# Nanobody Variants Against a CarD-like/TRCF RNAP-Interacting Domain Protein

The target was a CarD-like/TRCF RNAP-interacting domain-containing protein from Gemmatimonadota.

Target sequence: MKILREGDRGYALAPERGRVEIVYEYRTVELEKSKAMVSNVLVGVDTETGDVLTVPAQSTPKLKAAREAKKREVMSVRMPRELDDVLHLVADRYRVAPRQFAPAVIRYYLTLACANGDVAQRLRTLSKTRLATGRCQKALRLRIQRELVVWLRDIAVATEGATKSDMVRGAIVAAKEDVLDGRARERQRQLEAIARAV

Starting nanobody sequence, numbered sequentially from its first residue: EVQLVESGGGLVQAGGSLRLSCAASGRTFSDFTMGWFRQAPGKERTFVARISSGGSLTYYADSVKGRFTISRDNAKNTVYLQMNSLKPEDTAIYYCAAKLTDSGGRNTTYWGQGTQVTVSS

Folding the sequences together gives this model.
């Protein structure tokens, strides 16, 4: 599949004008039903009018994902830079970009902890290790499901001292232990399947 | 919706310069490709210049290449047209335009009210 670049030229059919020359530009596109704005969509346009005449195949998955997107909330935590390094090492192990994979890794462990109190306790314990308690100089912004955000809020109420930061930092240390230290083959297989889906 | 307000037009002698501004409000400015068109008395509205939503690509009519420069400041929600080496044939009402597209391929154009530019010989 050839990947088009901003500024590439091509041709498209225009109503009542036939075949016309176009240029490919990144645009924001409004979804018809939700009216949500999808930024950074490559489209083929008439050079003078800016009318979009075609949407190339490389842009279709982004629009499809936007139509199917679930409502998510942004969660922000601060962490030691060493934990950011762990996230990069884990993503590298699976040959995926850390920007796309780090939220999935964290969501995986939070989901396990939500379903199993022993896992939640493991994450809390790991959040107190030296790796997780250094100077928290790195901000981490995650888009996670609303259900997990609500659960994290409830844990803070139900357990003294447990915070959303504790659970996130603990999850990253758990990924280090399971993946980088090689301690859990089943979780490694589950993370590999998640990596293939990102 | 989108409101577009042009300013900066006026009377200028041939060889002179003017800078047109178009302030946008109502929706996020960076979502739009922006353009300038002009209409001389008794003539159809014609393309002058267009700039992509990110500002990285610009397009000009052959009659203004090298003399006019389109730019945008997304922080100020404003598009500009710097017009240098003006000629009497540049005399026209200049219109700012913004274009938005939906996922079904429908293109919507928003127009400003226009600003008069008159170039005397």
């Amino acid at each position: 599949m050839k990947i088009l670049r901003e500024g590439d030229r091509g041709y498209a059919l225009a109503p009542e004008r036939g075949r016309v020359e176009i240029v490919y530009e990144y645009r924001t596109v409004e979804l018809e039903k939700s009216k949500a704005m999808v930024s950074n969509v490559l489209v083929g346009v008439d050079t003078e009018t800016g009318d979009v005449l075609t949407v190339p195949a490389q842009s279709t998955p982004k629009l499809k994902a936007a139509r199917e997107a679930k409502k998510r909330e942004v969660m922000s935590v601060r962490m030691p830079r060493e934990l950011d390094d762990v996230l990069h090492l884990v993503a590298d192990r699976y040959r995926v970009a850390p920007r796309q994979f780090a939220p999935a890794v964290i969501r995986y462990y939070l989901t396990l902890a939500c379903a199993n109190g022993d896992v939640a306790q493991r994450l809390r314990t790991l959040s107190k290790t030296r790796l997780a308690t250094g100077r928290c100089q790195k901000a981490l912004r995650l888009r996670i499901q609303r259900e997990l955000v609500v659960w994290l809020r409830d844990i803070a109420v139900a357990t003294e001292g447990a915070t959303k930061s504790d659970m996130v930092r603990g999850a990253i240390v758990a990924a280090k232990e399971d993946v980088l230290d090689g301690r859990a083959r089943e979780r490694q297989r589950q993370l590999e399947a998640i990596a293939r889906a990102v | 919706e989108v409101q577009l307000v042009e300013s900066g037009g006026g009377l200028v002698q041939a060889g002179g310069s003017l800078r047109l501004s178009c302030a946008a409000s109502g929706r996020t400015f960076s979502d739009f490709t922006m353009g300038w068109f002009r209409q001389a008395p008794g003539k159809e509205r014609t393309f002058v210049a267009r700039i992509s939503s990110g500002g990285s690509l610009t397009y000009y009519a052959d009659s203004v290449k090298g003399r006019f420069t389109i730019s945008r400041d997304n922080a100020k929600n404003t598009v500009y047209l710097q017009m240098n080496s003006l000629k009497p044939e540049d005399t026209a009402i200049y219109y700012c335009a913004a274009k938005l597209t939906d996922s079904g391929g429908r293109n919507t154009t928003y127009w400003g009210q226009g600003t008069q530019v008159t170039v005397s010989s």

Every structure and every binding effect described here was computed; none was measured.

## S56R

Ser56, in CDR2 of the nanobody, hydrogen-bonded to Glu6 in a loop of the target. The edit exchanged this small polar residue for a long, positively charged one. Predicted binding was essentially unchanged, so the starting design remained the current lead. Arg56 formed a salt bridge with target Glu6 in place of the hydrogen bond. The contacts do not explain why the added charge pairing brought no gain.

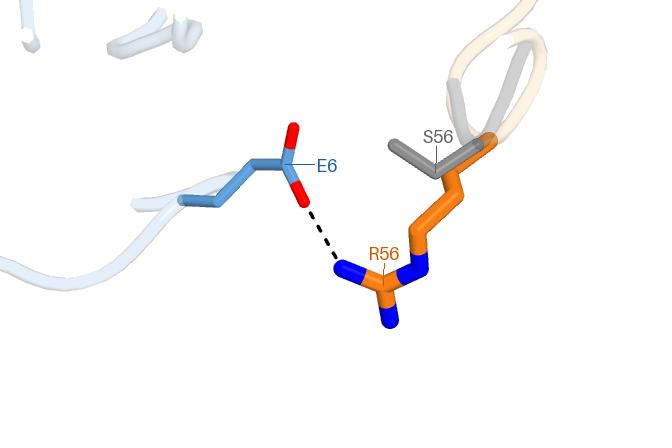
Close-up of S56R near target Glu6, with the old side chain in gray, the new one in orange and the target's residues in blue. The close-ups each come from a single predicted structure, whose polar contacts are dashed; the text follows the consensus of the predictions, so the two can differ.

## T101Y

Thr101 sat in CDR3. Its side chain hydrogen-bonded to target Arg27 and touched Val52, while its backbone paired with the backbone of Glu30 on a target strand. The edit was favored by the calculation, and T101Y was carried forward into the current lead. Tyr101 kept the backbone pairing and lay against target Val29, Val52 and Val55. The likely reason is that a large aromatic ring covers this group of valines better than a small polar side chain, which seems to have outweighed the lost hydrogen bond to Arg27.

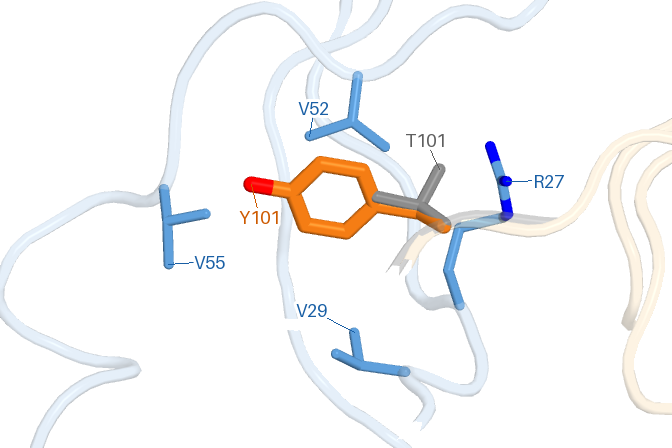
Close-up of T101Y with target residues Arg27, Val29, Val52 and Val55.

## S56Y and N107Y

This variant put tyrosine at two positions. Ser56 still hydrogen-bonded to target Glu6. Asn107, in CDR3, rested against Asp51 in a target loop, and its side chain hydrogen-bonded to the backbone of neighboring Val52. The pair scored far below the current lead, which was retained. The model could not place either tyrosine reliably against the target, so there were no new contacts to interpret, and the loss cannot be assigned to one edit.

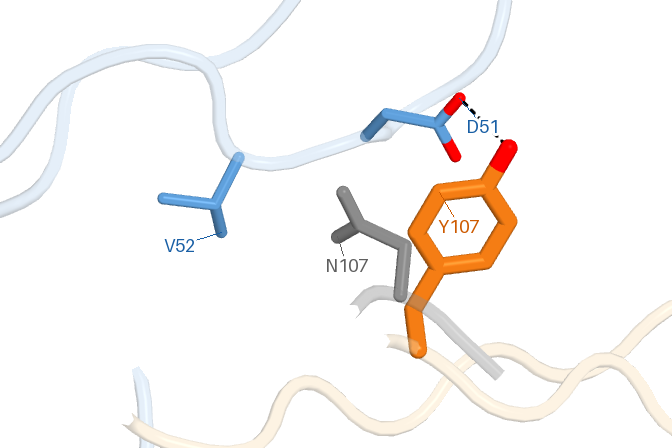
Close-up of N107Y with target residues Asp51 and Val52.

## R50P, L100F and N107R

Arg50, in CDR2, made a salt bridge with target Glu25, hydrogen-bonded through its side chain to the backbones of Asp46 and Thr47, and lay against Thr47 and Gly50. In CDR3, Leu100 had only slight contact with target Arg27, Glu30 and Met37, while Asn107 contacted Asp51 and Val52 as before. The calculation strongly disfavored the three edits together, and none was kept. No dependable placement emerged for the new residues. Proline cannot supply the positive charge that had faced Glu25, which may have contributed, but the edits were not separated.

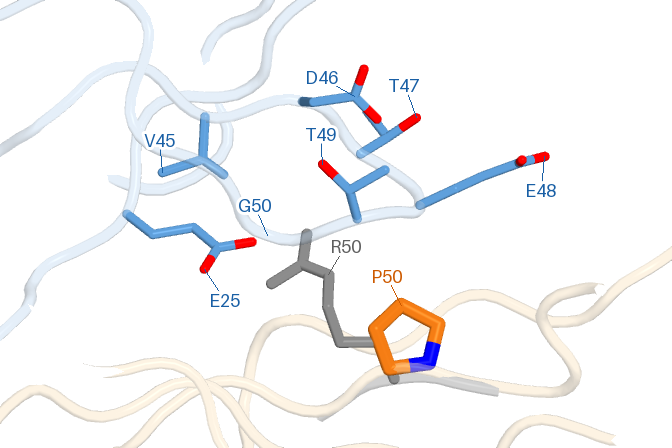
Close-up of R50P, laid onto the earlier design's pose, with target residues Glu25, Val45, Asp46, Thr47, Glu48, Thr49 and Gly50.

## T33S, S53L and D102V

Thr33 in CDR1 touched target Arg27. Ser53 in CDR2 used its side chain to hydrogen-bond to the backbone of target Tyr26. Asp102 in CDR3 lay against target Glu30, with two negative charges close together. With all three edits in place, the variant scored above the current lead and replaced it. Ser33 still touched Arg27, Leu53 now lay against Arg27 as well, and Val102 contacted both Glu30 and Glu32. Removing a negative charge from beside the target's glutamates probably helped, though the gain belongs to the trio as tested.

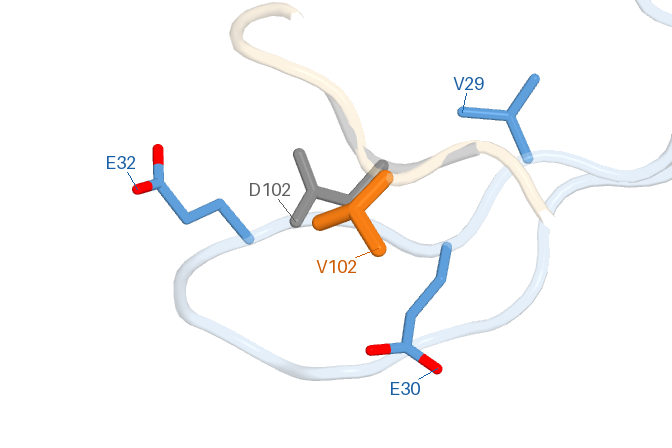
Close-up of D102V with target residues Val29, Glu30 and Glu32.

## S33G and S52N

Ser33, introduced in the previous lead, touched target Arg27. Ser52, in CDR2, made only slight contact with Glu25 on a target strand. Predicted binding was improved by the combination, and both edits were carried forward. Gly33 had no lasting contact with the target, whereas Asn52 hydrogen-bonded to Glu6 and lay against Glu25. Nearby, Leu57 lost its contact with Glu25. The longer polar side chain of Asn52 offers a plausible reason for the gain, but the contribution of Gly33 was not isolated.

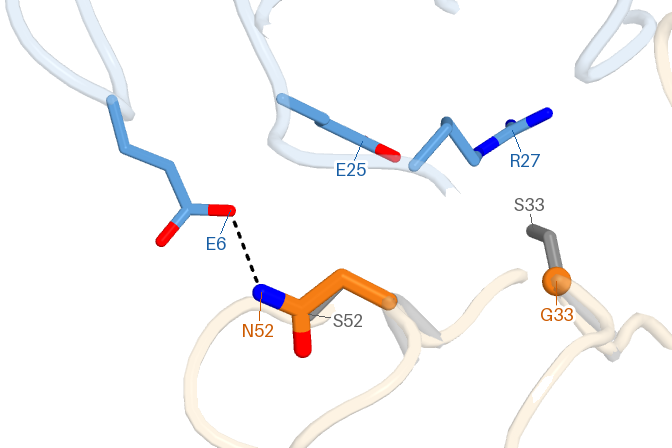
Close-up of S52N and S33G with target residues Glu6, Glu25 and Arg27.

## S103A and N107F

Ser103, in CDR3, paired backbone to backbone with target Glu30, touched Leu31, and hydrogen-bonded through its side chain to the backbone of Glu32. Asn107 retained its contacts with target Asp51 and Val52. The double edit scored far below the current lead and was dropped. Ala103 kept only the backbone pairing, and Phe107 touched Asp51 without the hydrogen bond to Val52. Even a new salt bridge between Arg106 of the nanobody and target Glu32 did not compensate. Losing two polar side chains that had bonded to the target's backbone is a likely cause.

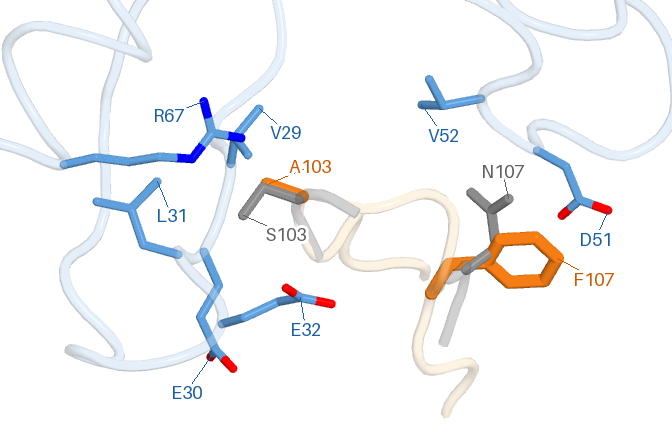
Close-up of S103A and N107F with target residues Val29, Glu30, Leu31, Glu32, Asp51, Val52 and Arg67.

## K99L and Y101V

Lys99, in CDR3, formed a salt bridge with target Asp51, hydrogen-bonded through its side chain to the backbone of Thr49, and lay against Gly50. Tyr101 covered Val29, Val52 and Val55. Predicted binding was reduced, and the current lead stood. Leu99 was left with a hydrogen bond from its own backbone to target Arg27. Val101 kept the backbone pairing with Glu30 and touched Arg27, Val29 and Val52, but no longer Val55. The lost charge pairing and the smaller side chain at 101 both fit the result.

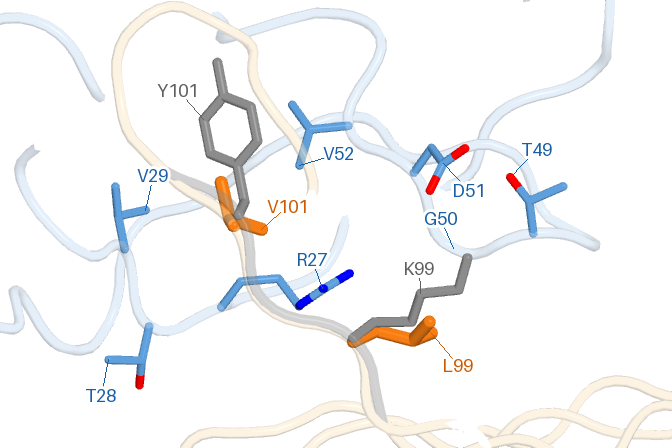
Close-up of Y101V and K99L with target residues Arg27, Thr28, Val29, Thr49, Gly50, Asp51 and Val52.

## L53S and Y101V

Here the valine at 101 was paired with a different edit, one that returned position 53 to its starting residue. Leu53 had been resting on target Arg27, and Tyr101 on the three valines. The variant scored far below the current lead, a larger drop than when Y101V accompanied K99L. Ser53 regained the hydrogen bond to the backbone of Tyr26, and Val101 made the same contacts as in the previous variant. The comparison suggests that, beside Val101, losing Leu53 cost more than losing Lys99.

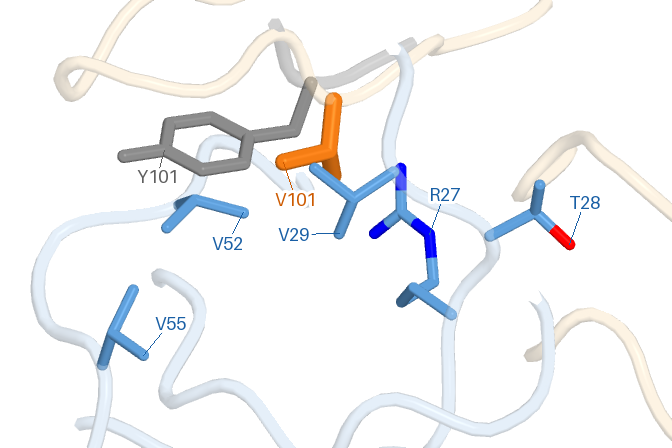
Close-up of Y101V with target residues Arg27, Thr28, Val29, Val52 and Val55.

## Y101N

This single edit replaced the aromatic Tyr101, still in contact with target Val29, Val52 and Val55, with a smaller polar residue. The calculation strongly disfavored it. Asn101 hydrogen-bonded to target Arg27, kept the backbone pairing with Glu30 and touched Val52, but lost Val29 and Val55. A polar side chain probably suits this hydrophobic patch poorly. With no other edit present, the loss can be assigned to this position.

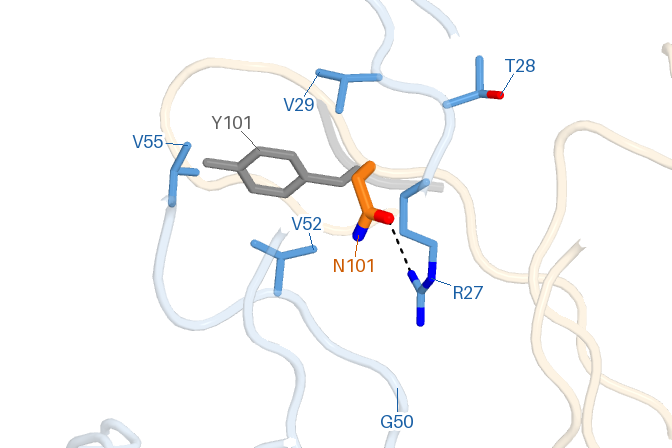
Close-up of Y101N with target residues Arg27, Thr28, Val29, Gly50, Val52 and Val55.

## R27Y, L100S and Y101D

Arg27 of the nanobody, in CDR1, formed a salt bridge with target Glu30. Leu100 lay against the same glutamate, and Tyr101 covered the valines. Predicted binding was greatly reduced, and none of the edits was kept. Tyr27 made no lasting contact, Ser100 had only a light touch on Glu30, and Asp101 gained a salt bridge with target Arg27 while retaining contact with Val52 alone among the valines. Losing the positive charge opposite Glu30 and the aromatic ring at 101 probably both mattered, but the variant does not divide the loss among its edits.

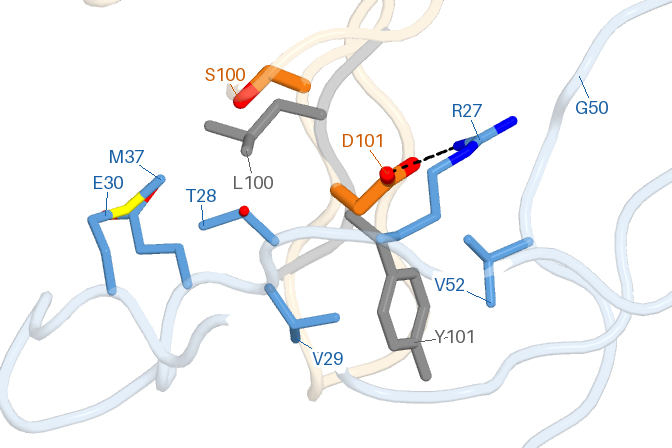
Close-up of Y101D and L100S with target residues Arg27, Thr28, Val29, Glu30, Met37, Gly50 and Val52.

## L53G

Leu53 lay against target Arg27, and this edit alone removed its side chain. The variant scored below the current lead. Gly53 had no lasting contact with the target, and Asp31 in CDR1 also lost its contact with target Met37. The simplest inference is that leucine's bulk was useful here.

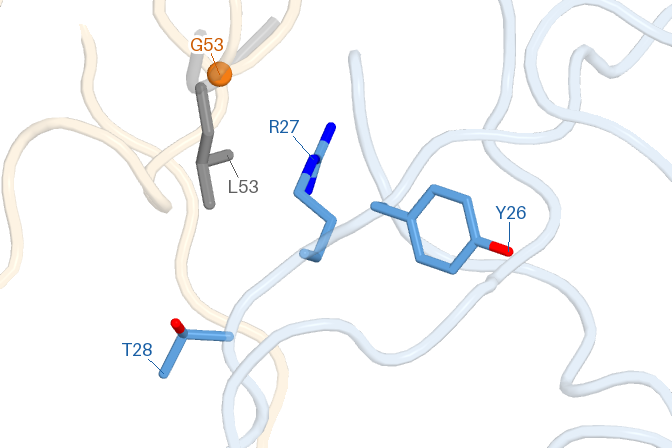
Close-up of L53G with target residues Tyr26, Arg27 and Thr28.

## R50E, L57R and L100K

Arg50 paired with target Glu25, hydrogen-bonded through its side chain to the backbone of Thr47, and lay near Arg27, a like charge. Leu57, also in CDR2, touched Glu6, and Leu100 touched Glu30. The three edits together were strongly disfavored by the calculation. Glu50 formed a salt bridge with target Arg27 but now stood close to Glu25, negative against negative. Arg57 touched Glu6 and Gly7, and Lys100 formed a salt bridge with Glu30. The reversed charge beside Glu25 is a likely contributor, one that the new salt bridges did not offset.

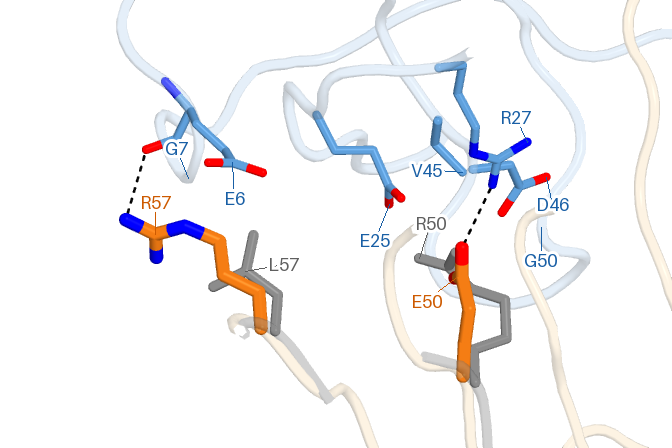
Close-up of R50E and L57R with target residues Glu6, Gly7, Glu25, Arg27, Val45, Asp46 and Gly50.

## N107D

Asn107 touched target Asp51 and hydrogen-bonded through its side chain to the backbone of Val52. The edit, made alone, turned this neutral residue into a negatively charged one of similar size. Predicted binding fell sharply. Asp107 sat close to Asp51 and lost the hydrogen bond to Val52, while Ser103 lost its side-chain contacts with Leu31 and Glu32. Repulsion between the two aspartates probably accounts for much of the drop.

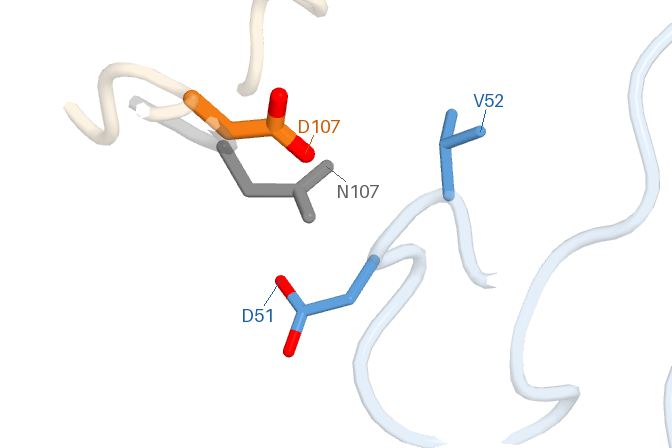
Close-up of N107D with target residues Asp51 and Val52.

## L53Y and S103G

Leu53 rested on target Arg27. Ser103 contributed its backbone pairing with Glu30, its contact with Leu31 and its side-chain hydrogen bond to the backbone of Glu32. The pair scored below the current lead. Tyr53 found no lasting contact, and Gly103 made only slight contact with Glu30 and Glu32. Asp31 and Phe32 in CDR1 gained contacts with target Thr28, evidently too little to compensate. Glycine's lack of a side chain fits the losses at 103, although the share due to Tyr53 is unknown.

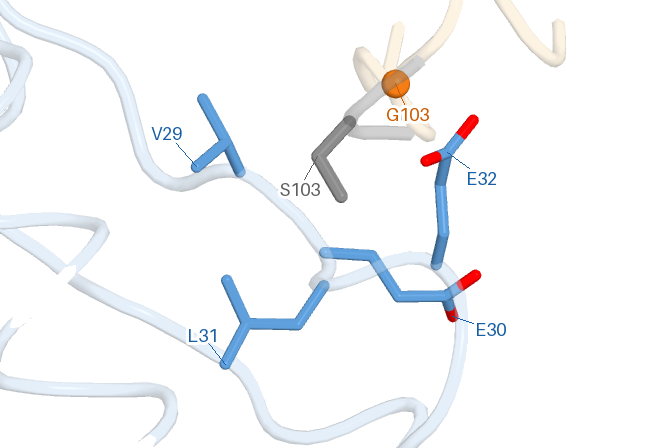
Close-up of S103G with target residues Val29, Glu30, Leu31 and Glu32.

## L53V, L57I and V102L

These edits exchanged one hydrophobic residue for another. Leu53 touched target Arg27, Leu57 touched Glu6, and Val102 lay against Glu30 and Glu32. The variant nevertheless scored far below the current lead. Val53 and Ile57 kept their predecessors' contacts, and Leu102 lost only Glu32. Such modest changes do not explain so large a drop.

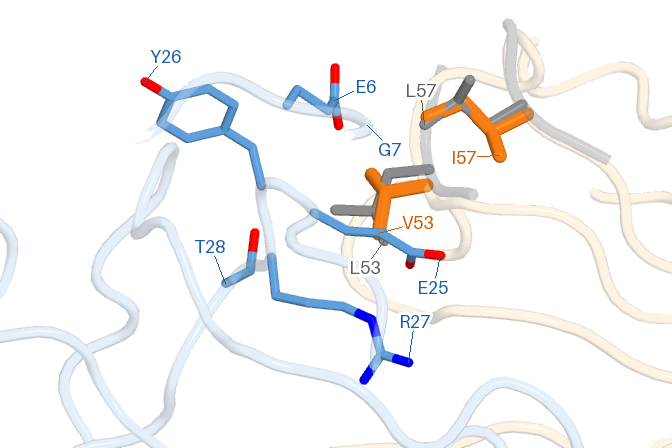
Close-up of L57I and L53V with target residues Glu6, Gly7, Glu25, Tyr26, Arg27 and Thr28.

## R50L, L57E and Y59W

Arg50 held its salt bridge with target Glu25 and its hydrogen bond to the backbone of Thr47. Leu57 touched Glu6, and Tyr59, in CDR2, lay against Val23 and hydrogen-bonded to Glu25. Together the edits were disfavored by the calculation, and the current lead stayed in place. Leu50 contacted Glu48, Thr49 and Gly50, Glu57 had slight contact with Gly7, and Trp59 touched Val23 and Thr47. Glu25 thus lost both its salt bridge and its hydrogen bond, a probable cause of the decline.

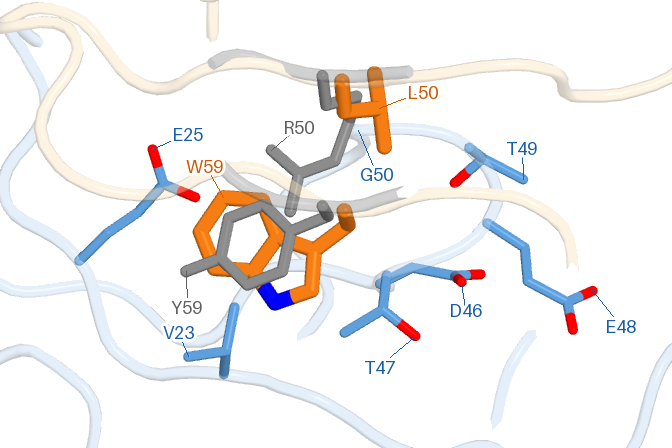
Close-up of R50L and Y59W with target residues Val23, Glu25, Asp46, Thr47, Glu48, Thr49 and Gly50.

## Overall Best Design

The best design was the lead established by S33G and S52N. Relative to the start it carried T33G, S52N, S53L, T101Y and D102V, and its predicted binding was far better.

Final nanobody sequence: EVQLVESGGGLVQAGGSLRLSCAASGRTFSDFGMGWFRQAPGKERTFVARINLGGSLTYYADSVKGRFTISRDNAKNTVYLQMNSLKPEDTAIYYCAAKLYVSGGRNTTYWGQGTQVTVSS

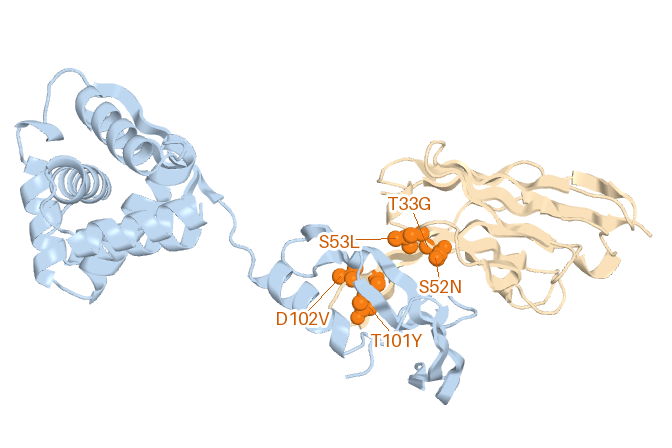
The whole final complex, with the target in pale blue, the nanobody in pale orange and the side chains that differ from the start as orange spheres.

## What This Target Wants From a Binder

The predictions favor a large aromatic side chain at 101, over target Val29, Val52 and Val55. Tyrosine outscored threonine and asparagine in single edits, and variants containing valine or aspartate there also fell.

At 53, they favor leucine against target Arg27. Glycine alone was worse, and serine, tyrosine and valine appeared only in losing combinations.

At 107, asparagine is favored beside Asp51 and Val52. Adding a negative charge there is best avoided, and the combinations with larger residues also failed.

The acidic side of the target appears to suit positive or neutral partners. Arg50 facing Glu25, Arg27 facing Glu30 and Lys99 facing Asp51 were each replaced only in variants that scored lower, though always alongside other edits. More positive charge was not automatically better, since S56R changed nothing. Asn52 near Glu6 and Glu25, and Val102 near Glu30 and Glu32, arrived in improved combinations, so their separate value remains uncertain.

Finally, the predictions favor keeping the small polar Ser103, which bonds to the target's backbone. Alanine and glycine there both accompanied losses, again with a second edit present.